Q: The target is a lipocalin-like domain-containing protein from Mucilaginibacter: MKTILKIILLPISLWTACTSNKTTGFTPGTYVNHAESTYSVADDTLKISADYQITRRTTYHRTNGQPKHLTKHFTGVWDENKQVLTLTQTGTVLLFRPAEKTLLLGNSIYRKIN

The starting antibody Fv, with VH and VL each numbered sequentially, is: VH: QVHLVQSGAEVKEPGSSVTVSCKASGGHVEIDQISWVRQAPGQGLEWMGGITLITGKTTSAQRFQGRVTFTADESTTTVYMDLSSLRSDDTAVYYCARRNERQDPHHPFSDSYVLDSWGQGTLVTVSS VL: EIVMTQSPATLSLSSGERATLSCRASRSIEEYLAWYQQKPGQAPRLLIYDASRRATGFSARFAGSGSGTEFTLTISSLQSEDSAIYYCQQGYENLLLTFGQGTKVEIK

The two are predicted to dock like this:
């Protein structure tokens, strides 16, 4: 009885646990957005830690201009039901879409890269 | 582009309440803040407060505390401003406007906390 | 609360002149200043953001400058369609916005 339950339950439990953890563990990671026009290029990176600290690194330059870099740090408060991270310094809302592997910041879509 | 469409003009008695609606469409307005700004006849702009649609979190200017309530219906992307205990000096055009909550990708050194899209305005007249 | 003070209250100029509008913040707001144009019977329009960035749809005749506590909007070669009230607005304190009282620009 114990041996049969151990063998049968162990594979099923592992598969179920792996599937359900995708949504819970999605938010930490690195998210990128690239934007360009005839006048400029911008690369933006949001690095989100497991304790919801956020580092935003932006690289921007005009066509034929030198690159500029900006780094900003934020603290986030997570809402699991709404899938949002609210930056306490600004009130900015990041909406997470795990199925698409993205987050939204305003009209900008950031793709998760790791 | 974000578009904001407001409810029609209202005529109210002193001591009553008014609710002005603002329906947002276009873009991802649900994660931005919708602010309310009023303008009495011949006067300047007065920020009243705002609400973030998806979270329901609100801010109110101190002078309106206790009289203004902001609510949101996420399913219709509509926000509501309720102003109570109306007085004749509450006669104004009431605007909703989107507060930009992100940096512009083409100007990444900005924290753009601006009202970049405005509703058409709702005249509320409080008879004396 | 950050208080925004505009001057002058009214600016009456001839067509083709340079208009200079001032906005002062009660404490530093870095570069987080916006300017709005409002014509009679219309909602305000965003004109300048981040002190010096011109919004889409406005002529290069409009230029914003300043940082910290002192800001300027300049209209080079004033035209009749520029007759409006101009408001500055601080966005430095997140979730709290304040406007200046406005500067009316009119053509003599």
């Amino acid at each position: 009885m114990k041996t049969i339950l151990k063998i049968i339950l162990l594979p099923i439990s592992l598969w179920t646990a792996c599937t359900s953890n995708k949504t819970t563990g999605f938010t930490p990671g690195t998210y990128v957005n690239h934007a360009e026009s005839t006048y400029s290029v911008a690369d933006d990176t949001l690095k989100i830690s497991a304790d919801y600290q956020i580092t935003r690194r932006t690289t921007y330059h005009r066509t034929n201009g030198q690159p500029k870099h900006l780094t900003k740090h934020f603290t986030g408060v997570w809402d699991e039901n709404k899938q949002v991270l609210t930056l306490t310094q600004t009130g900015t809302v990041l909406l997470f879409r795990p199925a698409e592997k993205t987050l939204l910041l305003g009209n900008s879509i950031y793709r998760k890269i790791n | 582009q974000v578009h904001l469409v407001q409810s029609g003009a209202e005529v109210k008695e002193p001591g009553s309440s008014v609710t002005v609606s603002c329906k947002a469409s276009g873009g991802h307005v649900e994660i931005d803040q919708i602010s309310w700004v009023r303008q009495a006849p011949g006067q300047g702009l007065e920020w009243m407060g705002g609400i973030t649609l998806i979270t329901g979190k609100t801010t109110s200017a101190q002078r309106f505390q206790g009289r203004v309530t902001f609510t949101a219906d996420e399913s219709t992307t509509t926000v509501y401003m309720d102003l109570s205990s109306l007085r004749s000096d509450d006669t104004a055009v009431y605007y909703c406007a989107r507060r930009n909550e992100r940096q512009d990708p083409h100007h990444p050194f900005s924290d753009s906390y601006v009202l970049d899209s405005w509703g058409q305005g709702t005249l509320v007249t409080v008879s004396s | 609360e950050i208080v925004m003070t505009q001057s002058p209250a009214t600016l009456s100029l001839s067509s083709g002149e340079r208009a200079t509008l001032s906005c002062r913040a009660s404490r530093s707001i870095e570069e987080y200043l916006a300017w709005y144009q409002q014509k009679p019977g219309q909602a305000p329009r965003l004109l300048i953001y981040d002190a010096s960035r011109r919004a889409t749809g406005f002529s290069a005749r409009f230029a914003g400058s300043g940082s910290g506590t002192e800001f300027t909007l300049t209209i080079s070669s004033l035209q009749s369609e520029d007759s409006a009230i101009y408001y500055c607005q601080q966005g430095y304190e997140n979730l709290l916005l304040t406007f200046g009282q406005g500067t009316k620009v009119e053509i003599k």

All structures and effects on binding here are computed predictions, not measurements. What does VH Thr52→Ala do in CDR-H2?

A: It ranks lower than the start, which remains the template. Threonine only grazes target Val93, and with alanine the complex cannot be placed reliably, so contacts don't explain the loss.

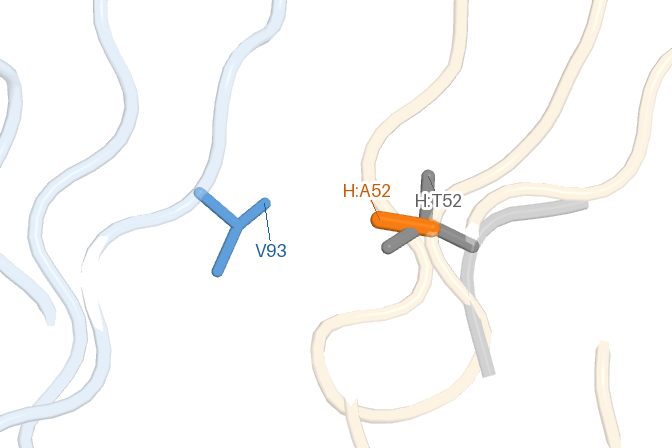
VH Thr52→Ala near target Val93, with the old side chain gray, the new one orange and target residues blue. Only one of the repeated predictions is pictured each time, with dashes for its possible hydrogen bonds; the text counts only contacts that most of the models share.

Q: What about VH Asp32→His in CDR-H1?

A: Predicted affinity increases greatly, making this the template. Aspartate hardly reaches target Gly106, whereas histidine rests against it, perhaps because a flat ring suits the exposed backbone of a glycine. Elsewhere, VH Arg98 gains a hydrogen bond to target Asn107, and VL Arg54 a backbone hydrogen bond to target Tyr39, while VH Pro105 leaves target Ala35.

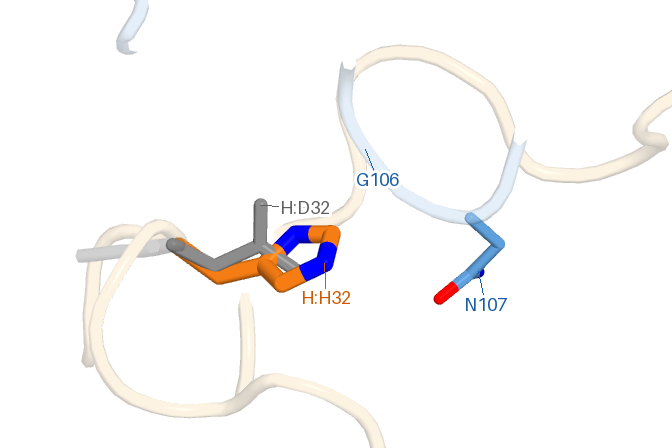
VH Asp32→His beside target Gly106 and Asn107.

Q: How does VH Thr52→Ile/His106→Leu fare?

A: The pair ranks higher, and both edits carry forward. VH Ile52 lightly touches target Gly91 and Val93. In CDR-H3, leucine gives up histidine's hydrogen bonds to target Glu36 and Ser40 and its contact with Ser37, but lies against Ala35, Glu36, Ser40, Val41 and Ala42. VH Gln103 also gains contacts with target Arg56, Thr92 and Leu105. Added nonpolar packing may help, though neither edit can be credited alone.

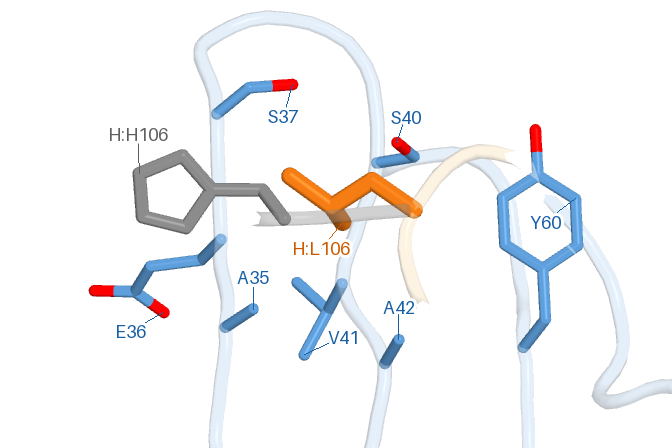
VH His106→Leu among target Ala35, Glu36, Ser37, Ser40, Val41 and Ala42.

Q: And VH Leu106→Thr/Tyr113→Gln, both in CDR-H3?

A: Predicted affinity is about the same, so the template stays. Threonine trades packing against target Val41 and Ala42 for hydrogen bonds with Ser37 and Ser40, and glutamine loses tyrosine's faint contact with target Thr90. The gains and losses may cancel.

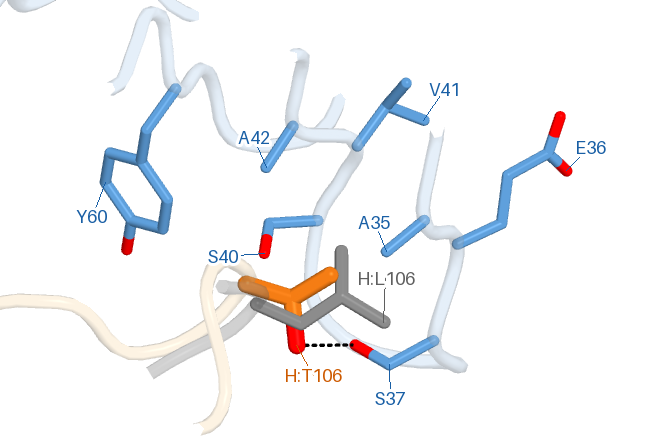
VH Leu106→Thr with target Ser37, Ser40, Val41 and Ala42.

Q: What happens with VH Leu106→Gly/VL Leu95→Lys?

A: This trial ranks higher and becomes the template. Glycine sheds most of leucine's packing, while the CDR-L3 lysine settles against target Thr90, previously only brushed. VH Asp104 and Arg102 gain hydrogen bonds to target Ser37 and Tyr110, respectively, as VH Gln103 loses its contacts. Glycine's flexibility may let CDR-H3 rearrange, but the lysine could matter as much.

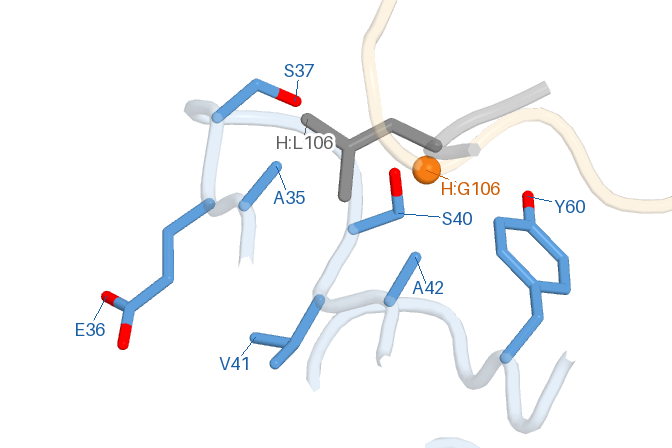
VH Leu106→Gly near target Ala35, Ser40, Ala42 and Tyr60.

Q: Does VH Pro108→Leu, also in CDR-H3, change anything?

A: The ranking holds level, and proline stays. Proline lies against target Tyr60; leucine instead meets Thr58 and makes a backbone hydrogen bond to Arg56. These seem comparable ways of sitting on the same strand.

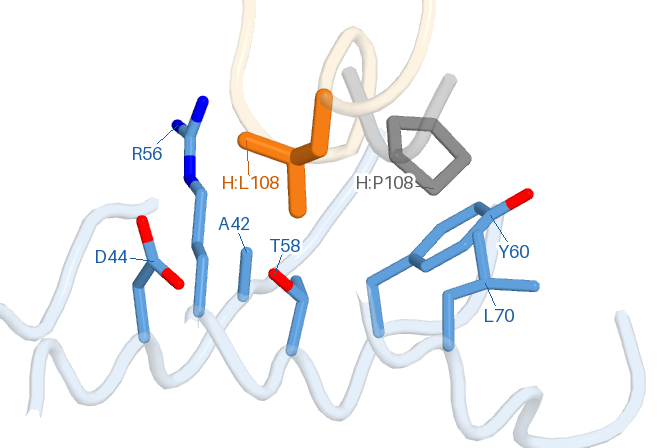
VH Pro108→Leu with target Arg56, Thr58 and Tyr60.

Q: What about reversing a CDR-H2 charge with VH Lys57→Asp?

A: Predicted affinity hardly moves, and the template keeps lysine. Either residue only skims target Thr86, suggesting that charge matters little here. A salt bridge appears between VH Asp111 and target Lys72 without evident benefit.

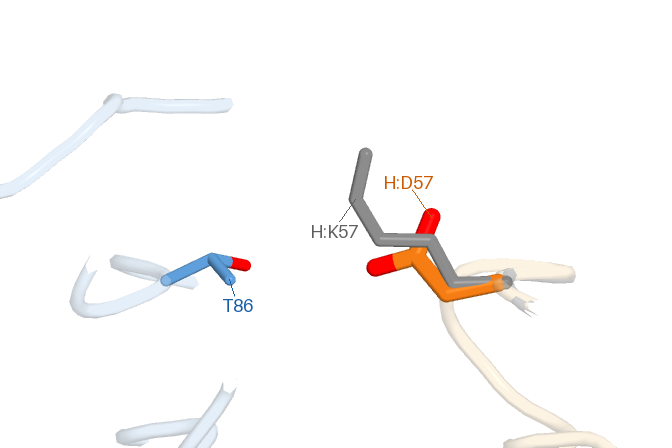
VH Lys57→Asp near target Thr86.

Q: And VH Tyr113→Arg?

A: It ranks about the same and is not kept. Arginine, like tyrosine, scarcely reaches target Thr90. Meanwhile, target Asn107 gains contact with VH His28 but loses its hydrogen bond from VH Arg98.

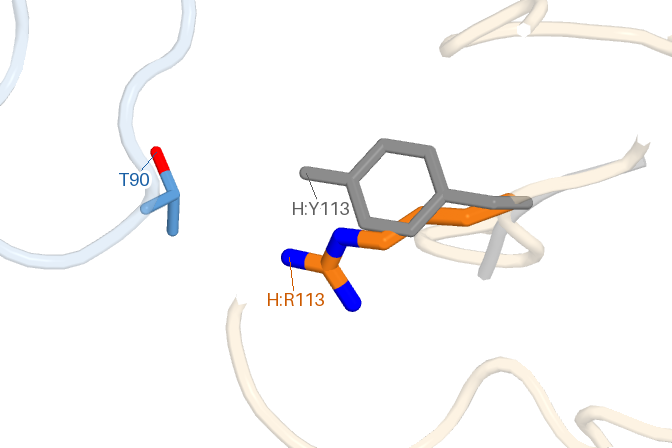
VH Tyr113→Arg near target Thr90.

Q: How does VH Ile31→Leu/Ile54→Val do, in CDR-H1 and CDR-H2?

A: Predicted affinity decreases, so both isoleucines stay. VH Ile31 spans target Val93, Leu95, Leu104, Leu105 and Gly106, whereas leucine retains only Leu95 and Leu104. VH Ile54 presses against target Lys82 and Val84; the shorter valine offers just a backbone hydrogen bond to Lys82. VH Arg98 also loses its bond to target Asn107. Shape appears to matter alongside hydrophobicity, though either edit could be responsible.

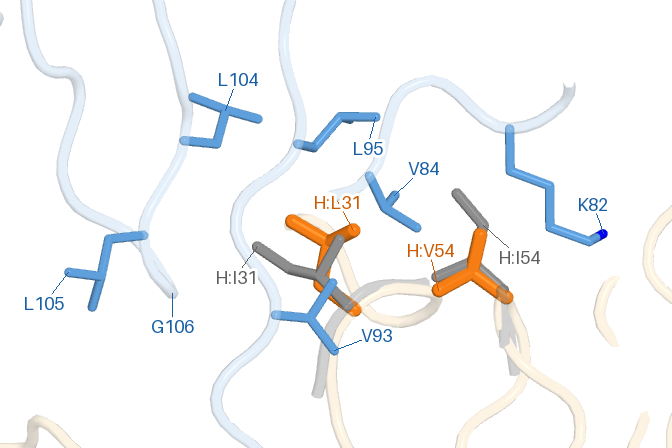
VH Ile31→Leu/Ile54→Val with target Lys82, Val84, Val93, Leu95 and Leu104.

Q: What does VH Asn100→Leu do in CDR-H3?

A: It leaves the ranking essentially unchanged, and the template stands. Both side chains make only glancing contact with target Asn107, so leucine apparently finds little to bury itself against. VH Arg102 loses its hydrogen bond to target Tyr110 at no clear cost.

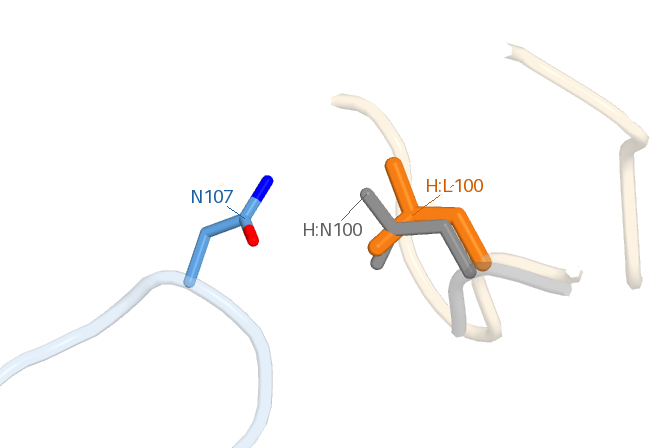
VH Asn100→Leu beside target Asn107.

Q: And next door, VH Glu101→Asp/Arg102→Ile?

A: Predicted affinity increases, and both edits join the template. Aspartate loses glutamate's hydrogen bond to target Thr92. Arginine forms a salt bridge with target Asp44 and a hydrogen bond to Tyr110, but sits near the positive Arg56; isoleucine merely brushes Arg56 and Leu105. VH Pro108 moves from target Tyr60 to Asp44. Relief of charge repulsion may outweigh the lost bonds, although the trial doesn't separate the edits.

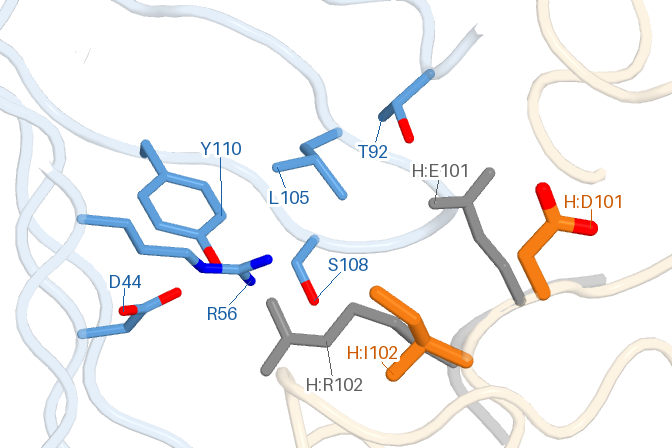
VH Glu101→Asp/Arg102→Ile with target Asp44, Arg56, Thr92, Leu105 and Tyr110.

Q: What about VH Asp104→Asn in the same loop?

A: It ranks lower, so aspartate stays. The hydrogen bond to target Ser37 disappears, and asparagine only grazes Ser108. Further along, VH Pro108 and Phe109 lose contacts with target Asp44, Arg56 and Thr58 while gaining Tyr60 and Lys68. The carboxylate, a stronger hydrogen bond acceptor than the amide, may hold the loop in position.

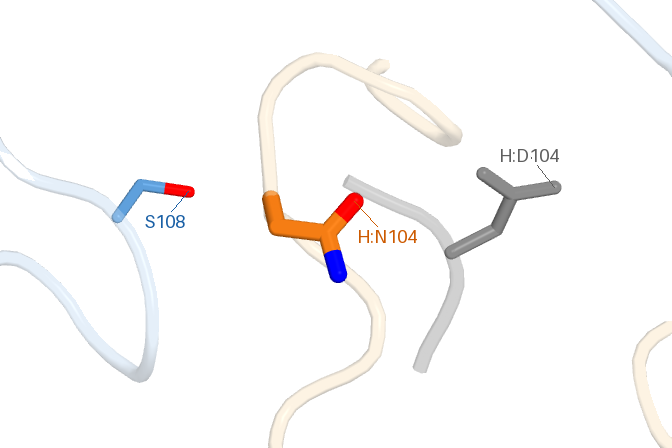
VH Asp104→Asn near target Ser108, with the old binder overlaid on the new pose.

Q: How does VH Lys57→Phe fare?

A: Predicted affinity decreases sharply, and the edit is dropped. Lysine has no lasting target contact in this template, while phenylalanine sits against target Gly91. VH Pro105 gains target Ala35, and VH Pro108 loses target Asp44. These changes don't explain so large a fall.

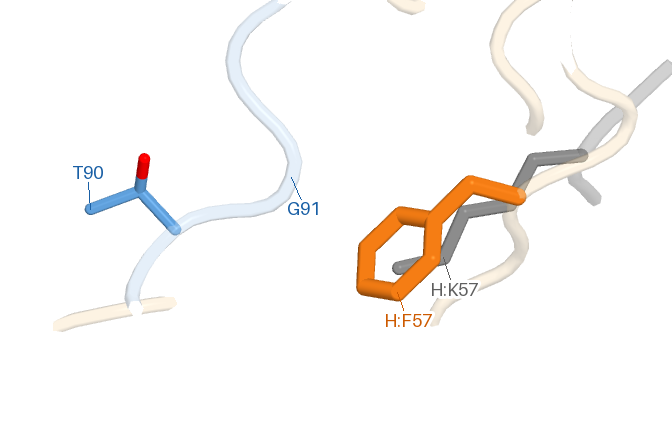
VH Lys57→Phe beside target Thr90 and Gly91.

Q: What comes of VH Gln103→Val/Gly106→Leu?

A: The design ranks lower, leaving the template as it is. Unlike glutamine here, valine engages the target, touching Leu105 and making a backbone hydrogen bond to Arg56. Leucine regains its earlier packing but forfeits glycine's backbone hydrogen bond to target Ser40. The pose shifts, separating VH Asp104, His107 and Pro108 from target Ser37, Tyr60 and Ala42, respectively. Local gains seem to cost the loop its wider fit.

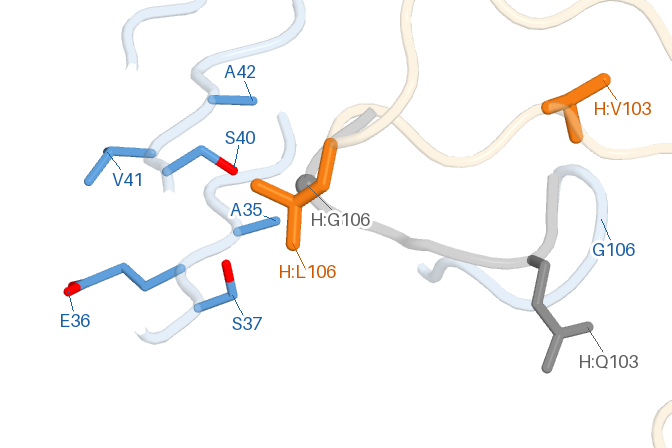
VH Gln103→Val/Gly106→Leu with target Ala35, Glu36, Ser37, Ser40, Val41 and Ala42.

Q: And VH Lys57→Phe/VL Asn94→Val?

A: This ranks far lower, and neither edit is kept. Neither original residue contacts the target steadily. Phenylalanine now skims target Gly91, and the CDR-L3 valine rests on target Thr90, whose backbone loses its hydrogen bond from VL Lys95. Phenylalanine alone also causes a large drop, making it the likelier cause.

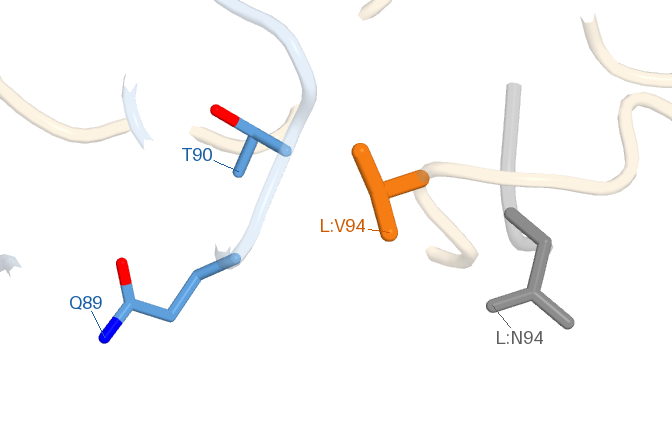
VL Asn94→Val beside target Gln89 and Thr90.

Q: Which design ranks highest overall?

A: The current template, which ranks far higher than the start and has a confidently predicted interface. It carries VH Asp32→His/Thr52→Ile/Glu101→Asp/Arg102→Ile/His106→Gly and VL Leu95→Lys: VH: QVHLVQSGAEVKEPGSSVTVSCKASGGHVEIHQISWVRQAPGQGLEWMGGIILITGKTTSAQRFQGRVTFTADESTTTVYMDLSSLRSDDTAVYYCARRNDIQDPGHPFSDSYVLDSWGQGTLVTVSS VL: EIVMTQSPATLSLSSGERATLSCRASRSIEEYLAWYQQKPGQAPRLLIYDASRRATGFSARFAGSGSGTEFTLTISSLQSEDSAIYYCQQGYENKLLTFGQGTKVEIK

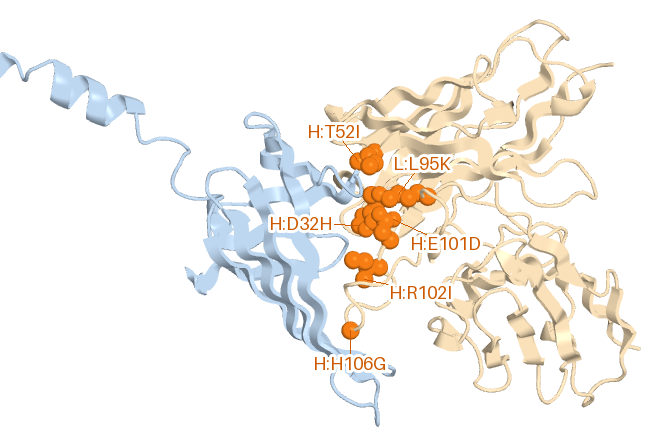
The final complex, with the target pale blue, the binder pale orange and side chains that differ from the start as orange spheres.

Q: What does this target want from a binder?

A: The predictions favor isoleucines on its hydrophobic strands: VH Ile31 against target Val93, Leu95 and Leu104, VH Ile52 against Val93, and VH Ile54 against Val84. VH His32 on target Gly106 is the clearest single gain. Polar contacts flank these, with VH Arg98 bonding to target Asn107 and framework VH Glu74 pairing with target Lys82.

In CDR-H3, they favor VH Asp104 bonding to target Ser37 and, judging from paired edits, a flexible VH Gly106 by target Ser40 and an uncharged VH residue 102 near target Arg56. The rings of VH His107, Pro108 and Phe109 cover the surface around target Thr58 and Tyr60. VL Arg53 and Arg54 add hydrogen bonds around target Tyr39 and Ser40, as VL Lys95 does at target Thr90.

They disfavor alanine at VH 52, phenylalanine at VH 57, asparagine at VH 104, swapping VH Ile31 and Ile54 together for leucine and valine, and extra packing that displaces CDR-H3.